# Fitting a minibinder to a DUF1203 domain-containing protein

How does a small helical protein grip a surface where greasy side chains lie among charged ones? Covering the nonpolar groups is favorable, but any charge taken out of water needs a new partner. That was the problem posed by our target, a DUF1203 domain-containing protein, at a site built from strands, loops and helical turns.

The target sequence: MSFVVTGLPAQDFQPLFGLPDEALAARGVQRMSVTAPLGFPCRISLEDRPVGDTVLLMNFEHQPADTPFRSRHAIFVGEQANKAARYVDELPPVLAARPFTSLRAFDAAGMMTDGALVAVGDLPDEIRRMLDAPGTAYLHAHYPGRGCFAARIARA

The starting binder, 71 residues long: DFLEAFRDLLRRYLNGEISRDEFSARFIELYRALDRERRAARANGRRLSSEDEAAMREAIRIALRYLGDDV

Each mutant was made from the best design so far, which we will call the parent. All structures and binding changes were computed, and none was measured at the bench.

## 1. Arg65 to Glu

For Arg65 to Glu, the predicted binding outlook was neutral. Neither side chain, on the binder's third helix, made lasting contact with the target, which probably explains why reversing the charge mattered so little. Elsewhere, binder Tyr31 gained a hydrogen bond to the backbone of target Leu117, while binder Arg39 lost its salt bridge to target Glu126. The parent stayed.

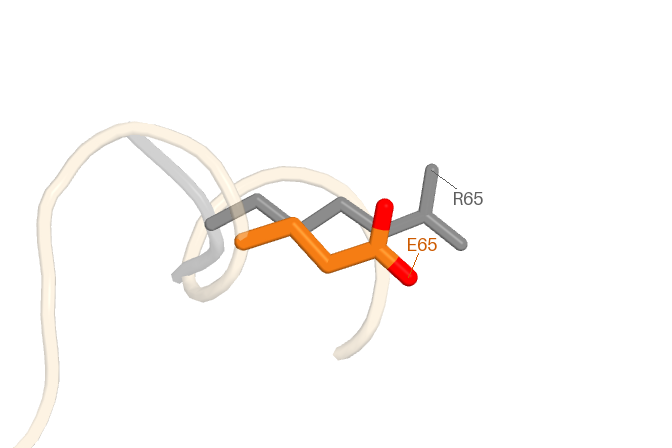
Arg65 to Glu, with the old side chain gray and the new one orange; target residues, blue in these close-ups, were too distant to draw here. In every panel, a dashed line is a polar contact in that particular model; some don't hold up in repeat predictions, and the text doesn't count them.

## 2. Asp70 to Ile

The Asp70 to Ile mutant seemed, by prediction, to have lower affinity than the parent. Asp70, in the binder's tail, had rested against target Arg98 and Tyr143, forming a salt bridge with the arginine. Isoleucine cannot pair with a charge, a plausible reason for the decline, although the mutant could not be placed reliably. The edit was dropped.

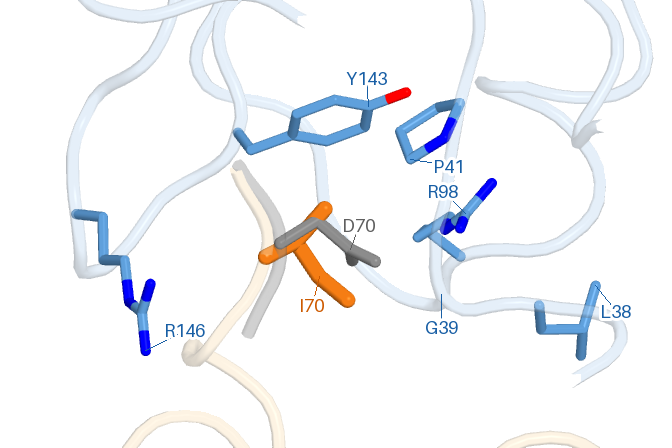
Asp70 to Ile, with target residues including Arg98, Tyr143 and Arg146.

## 3. Val71 to Pro

Here Val71 to Pro sharply lowered predicted binding. The binder's last residue had nestled against target Ala74, Ile75, Phe76 and Cys148, with its backbone hydrogen-bonded to target Arg43. Proline restricts the backbone and removes its amide hydrogen, so it may have spoiled that fit. The mutant's position was uncertain, and the parent stayed.

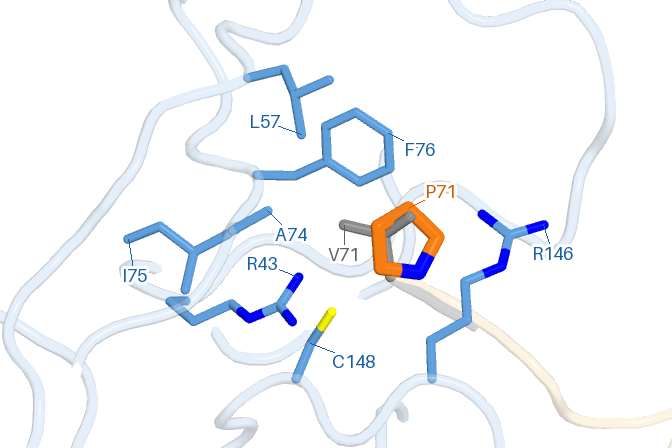
Val71 to Pro, with target residues including Arg43, Ala74, Phe76 and Cys148.

## 4. Tyr31 to Val and Val71 to Ile

For the mutant with Tyr31 to Val and Val71 to Ile, computed affinity held steady. On the binder's second helix, Val31 still met target Phe100, as tyrosine had. Binder Ile71 kept valine's contacts and also reached target Leu57 and Arg146, but the salt bridge from binder Arg39 to target Glu126 disappeared. Both edits appeared tolerated, and neither was carried forward.

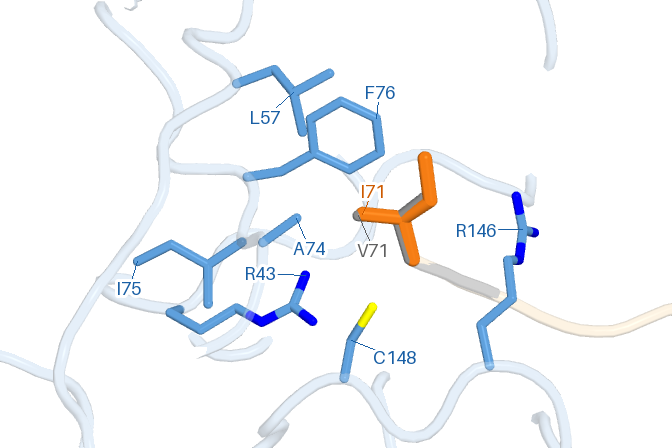
Val71 to Ile, with target residues including Leu57, Phe76 and Arg146.

## 5. Arg38 to Met and Asp69 to Ala

The model said that Arg38 to Met with Asp69 to Ala weakened the interface. Binder Arg38, on the second helix, had only grazed target Leu117. Asp69, in the tail, had hydrogen-bonded to the backbone of target Gly145 and Arg146 and paired with that arginine's charge. Losing the carboxylate seemed the likelier cause, but the edits were not separated and no trustworthy arrangement emerged. Both were dropped.

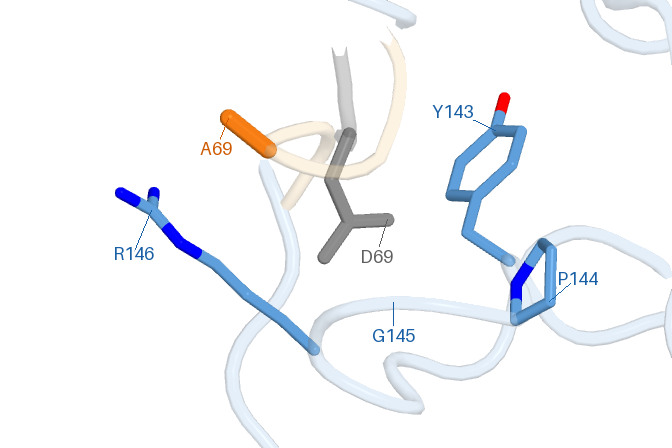
Asp69 to Ala, beside target Tyr143, Pro144, Gly145 and Arg146.

## 6. Ile28 to Val and Asp70 to Leu

With Ile28 to Val and Asp70 to Leu, the predicted outlook was strongly negative. Ile28, on the binder's second helix, had leaned on target Pro99 and Phe100, and valine shortened it by one carbon. Leucine at binder position 70 took away the acidic partner of target Arg98. The complex was too uncertain to show which edit mattered, and the parent stayed.

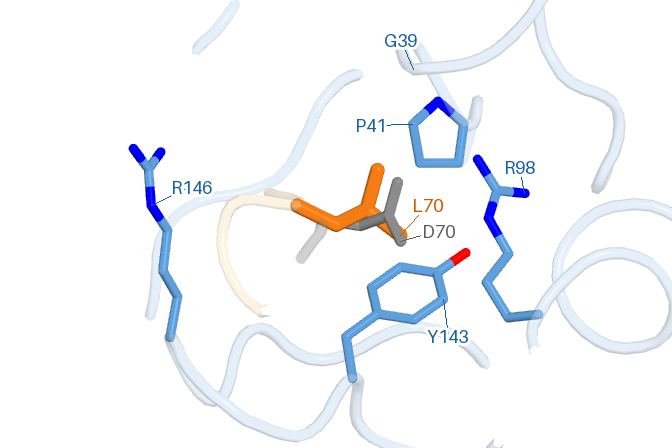
Asp70 to Leu, with target residues including Pro41, Arg98 and Tyr143.

## 7. Tyr31 to His and Arg42 to Lys

Combining Tyr31 to His with Arg42 to Lys apparently left modelled affinity below the parent's. Along the binder's second helix, Tyr31 had lain against target Phe100, while Arg42 had just brushed target Asp114. Since valine had been tolerated at position 31, histidine's polarity may have suited the phenyl ring poorly. With paired edits and no dependable structure, that remained a guess. Neither was kept.

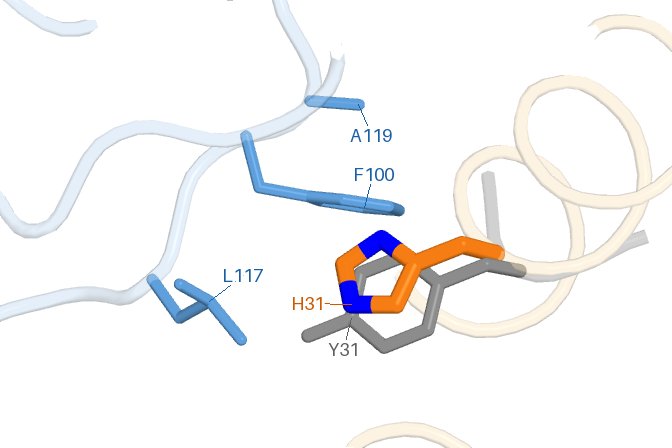
Tyr31 to His, laid onto the parent's pose, with target Phe100, Leu117 and Ala119.

## 8. Arg32 to Ile and Asp70 to Ser

Here Arg32 to Ile with Asp70 to Ser lowered expected binding. Arg32, on the binder's second helix, had stretched across target Ala119 and Gly121 to form a salt bridge with Asp122. This mutant gave up both that charge and the one facing target Arg98, and either loss could have hurt. Its placement was unresolved, and the parent stayed.

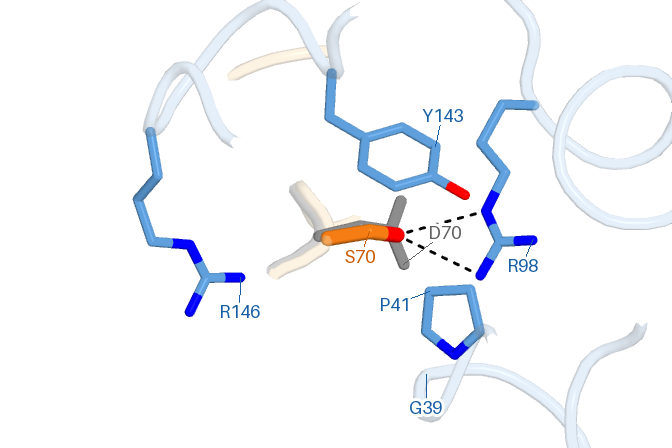
Asp70 to Ser, with target residues including Arg98, Tyr143 and Arg146.

## 9. Val71 to Leu

For the Val71 to Leu mutant, predicted affinity was about unchanged. Leucine kept the backbone hydrogen bond to target Arg43 and the contacts with Phe76 and Cys148, trading target Ala74 and Ile75 for Leu57 and Arg146. This pocket seemed to accept various branched nonpolar side chains without rewarding extra size. Valine remained.

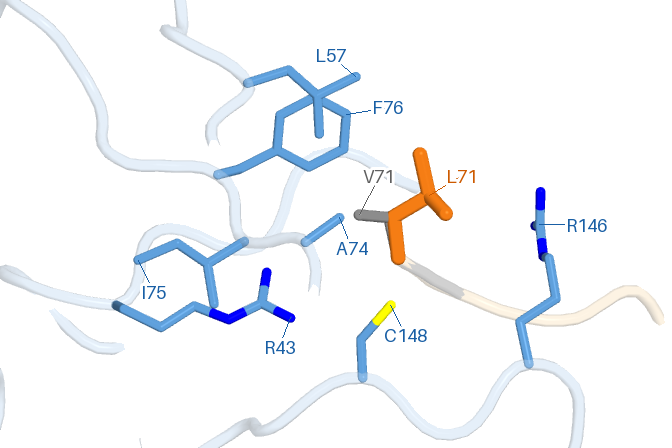
Val71 to Leu, with target residues including Arg43, Leu57, Phe76 and Cys148.

## 10. Ile60 to Tyr and Val71 to Leu

According to the model, Ile60 to Tyr with Val71 to Leu greatly weakened the interface. Because the leucine alone had been neutral, suspicion fell on the tyrosine. Ile60, on the binder's third helix, had sat against target Phe100 and Leu117, where a large, rigid ring may not have fitted. No reliable structure was available to confirm that crowding, and the parent stayed.

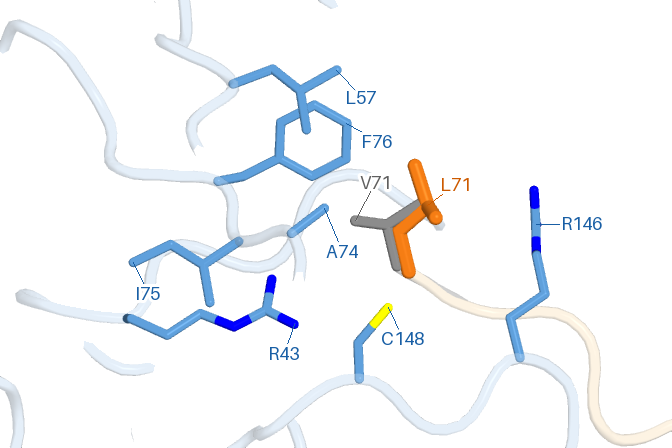
Val71 to Leu in the double mutant, with target residues including Leu57, Phe76 and Cys148.

## 11. Ile60 to Thr and Asp70 to Ala

The computed outlook for Ile60 to Thr with Asp70 to Ala was negative. Threonine offered target Phe100 and Leu117 less nonpolar surface, and alanine could form no salt bridge with target Arg98. The mutant could not be positioned with confidence, but every mutant lacking binder Asp70 had now fallen behind, which pointed toward that acid. Both edits were set aside.

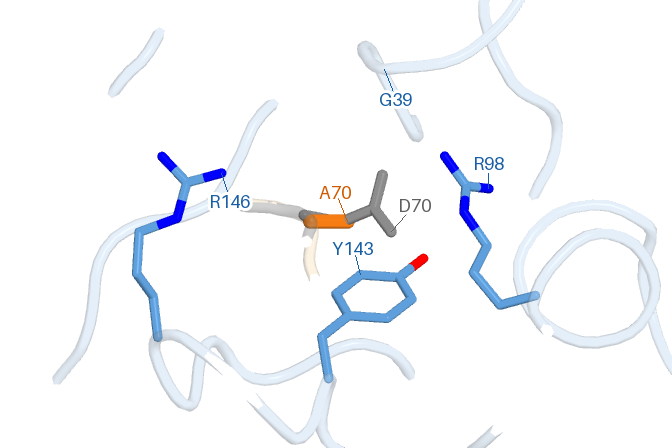
Asp70 to Ala, near target Gly39, Arg98, Tyr143 and Arg146.

## 12. Ser24 to Tyr and Arg39 to His

With Ser24 to Tyr and Arg39 to His, predicted affinity seemed lower than the parent's. On the binder's second helix, Ser24 had scarcely reached target Pro99, and Arg39 had paired with target Glu126. That salt bridge had vanished in neutral mutants too, so tyrosine's bulk was a reasonable suspect. The uncertain complex could not settle the matter, and the parent stayed.

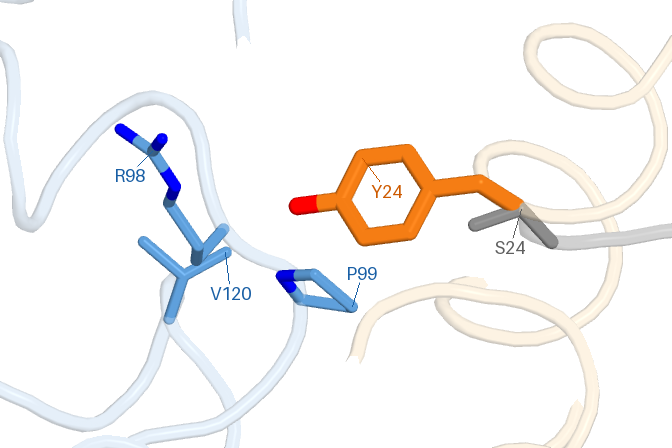
Ser24 to Tyr, near target Arg98, Pro99 and Val120.

## 13. Ile28 to Val

Here Ile28 to Val, on its own, raised predicted binding. Valine kept the contacts with target Pro99 and Phe100, and binder Arg32 gained a hydrogen bond to the backbone of target Gly121. Perhaps the smaller side chain let the second helix settle more comfortably. The result also implicated Asp70 to Leu in the sixth mutant's decline. This design became the parent.

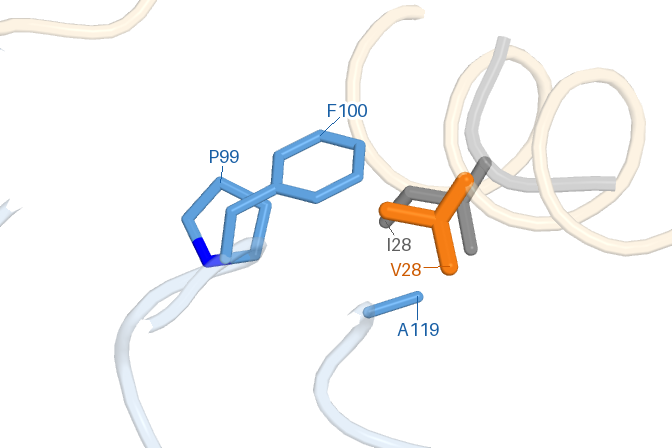
Ile28 to Val, beside target Pro99, Phe100 and Ala119.

## 14. Leu30 to Val and Ile60 to Thr

For the mutant with Leu30 to Val and Ile60 to Thr, computed affinity improved greatly. Binder position 30, on the second helix, had no persistent target contact before or after. Thr60 let go of target Phe100 and only skimmed Leu117, yet binder Ala63 and Leu67 now closed against Phe100. Binder Gly68 gained a hydrogen bond between its backbone and that of target Gly145, while binder Asp69 lost some of its hold on that loop.

A smaller residue at 60 may have let the third helix and tail reseat, although neither edit was tested alone. Threonine's earlier poor showing had come with the loss of Asp70. Both edits were carried forward.

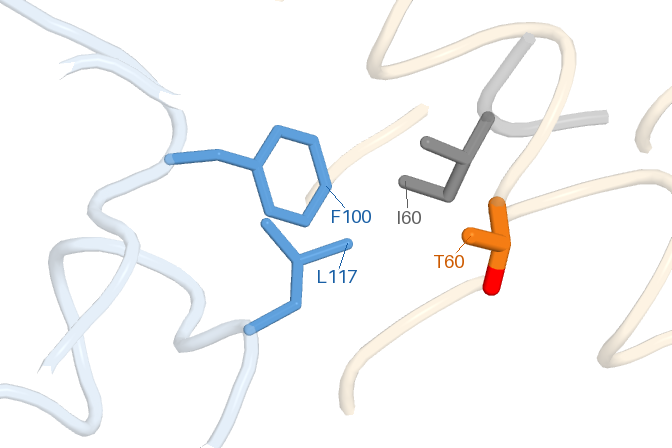
Ile60 to Thr, near target Phe100 and Leu117.

## 15. Asp69 to Arg

The model indicated that Asp69 to Arg severely weakened the interface. The residue's backbone still hydrogen-bonded to target Arg146, but the binder shifted. Its Phe27 and Val28 left target Phe100, and new contacts, including a salt bridge from binder Arg38 to target Asp122, evidently did not compensate. Repulsion between the new arginine and target Arg146 may have driven the move. The parent stayed.

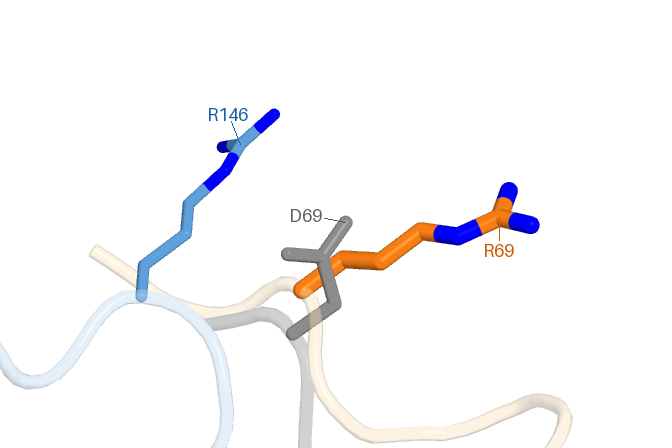
Asp69 to Arg, beside target Arg146.

## 16. Thr60 to Glu and Leu64 to Thr

For Thr60 to Glu with Leu64 to Thr, the predicted outlook was positive. On the binder's third helix, Glu60 made fuller contact with target Leu117, plausibly through its methylene groups. Leu64 had pressed against target Pro144, whereas Thr64 only lightly touched target Leu117, Pro144 and Gly145. This exchange did not clearly explain the gain, and neither edit could claim it alone. Both were kept.

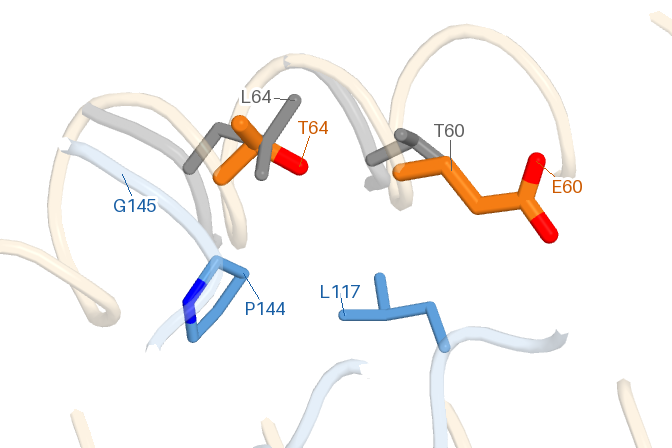
Thr60 to Glu and Leu64 to Thr, with target Leu117, Pro144 and Gly145.

## What the target asked of a binder

That last mutant was the best overall, with far better predicted binding than the start. It carried Ile28 to Val, Leu30 to Val, Ile60 to Glu and Leu64 to Thr.

The final sequence: DFLEAFRDLLRRYLNGEISRDEFSARFVEVYRALDRERRAARANGRRLSSEDEAAMREAERIATRYLGDDV

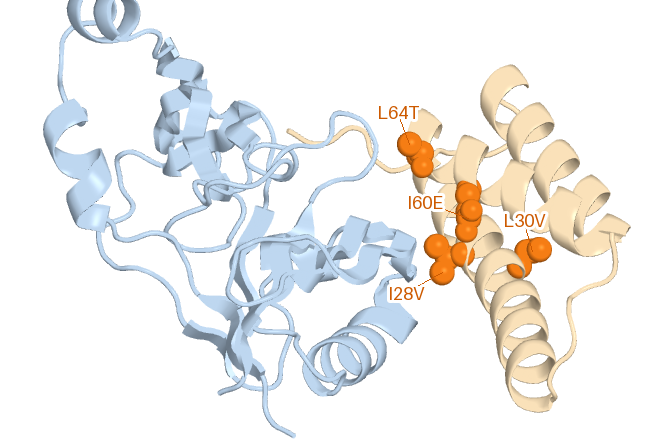
The final complex, with the target pale blue, the binder pale orange and the side chains that differ from the start as orange spheres.

The predictions favored a nonpolar cradle around target Phe100, built from binder Phe27, Val28, Tyr31, Ala63 and Leu67, with valine preferred to isoleucine at 28. Beside it, binder Arg32 and Arg39 paired with target Asp122 and Glu126, and the flexible Glu60 lay against target Leu117.

In the tail, they favored backbone hydrogen bonds from binder Gly68, Asp69 and Val71, an aspartate at 70 facing target Arg98, and a branched nonpolar residue at 71 against target Phe76 and Cys148.

They argued against neutralizing binder Asp70, and against arginine at 69, proline at 71 and, by inference, tyrosine at 60. Histidine at 31 and tyrosine at 24 were also suspect, though only on the evidence of paired edits.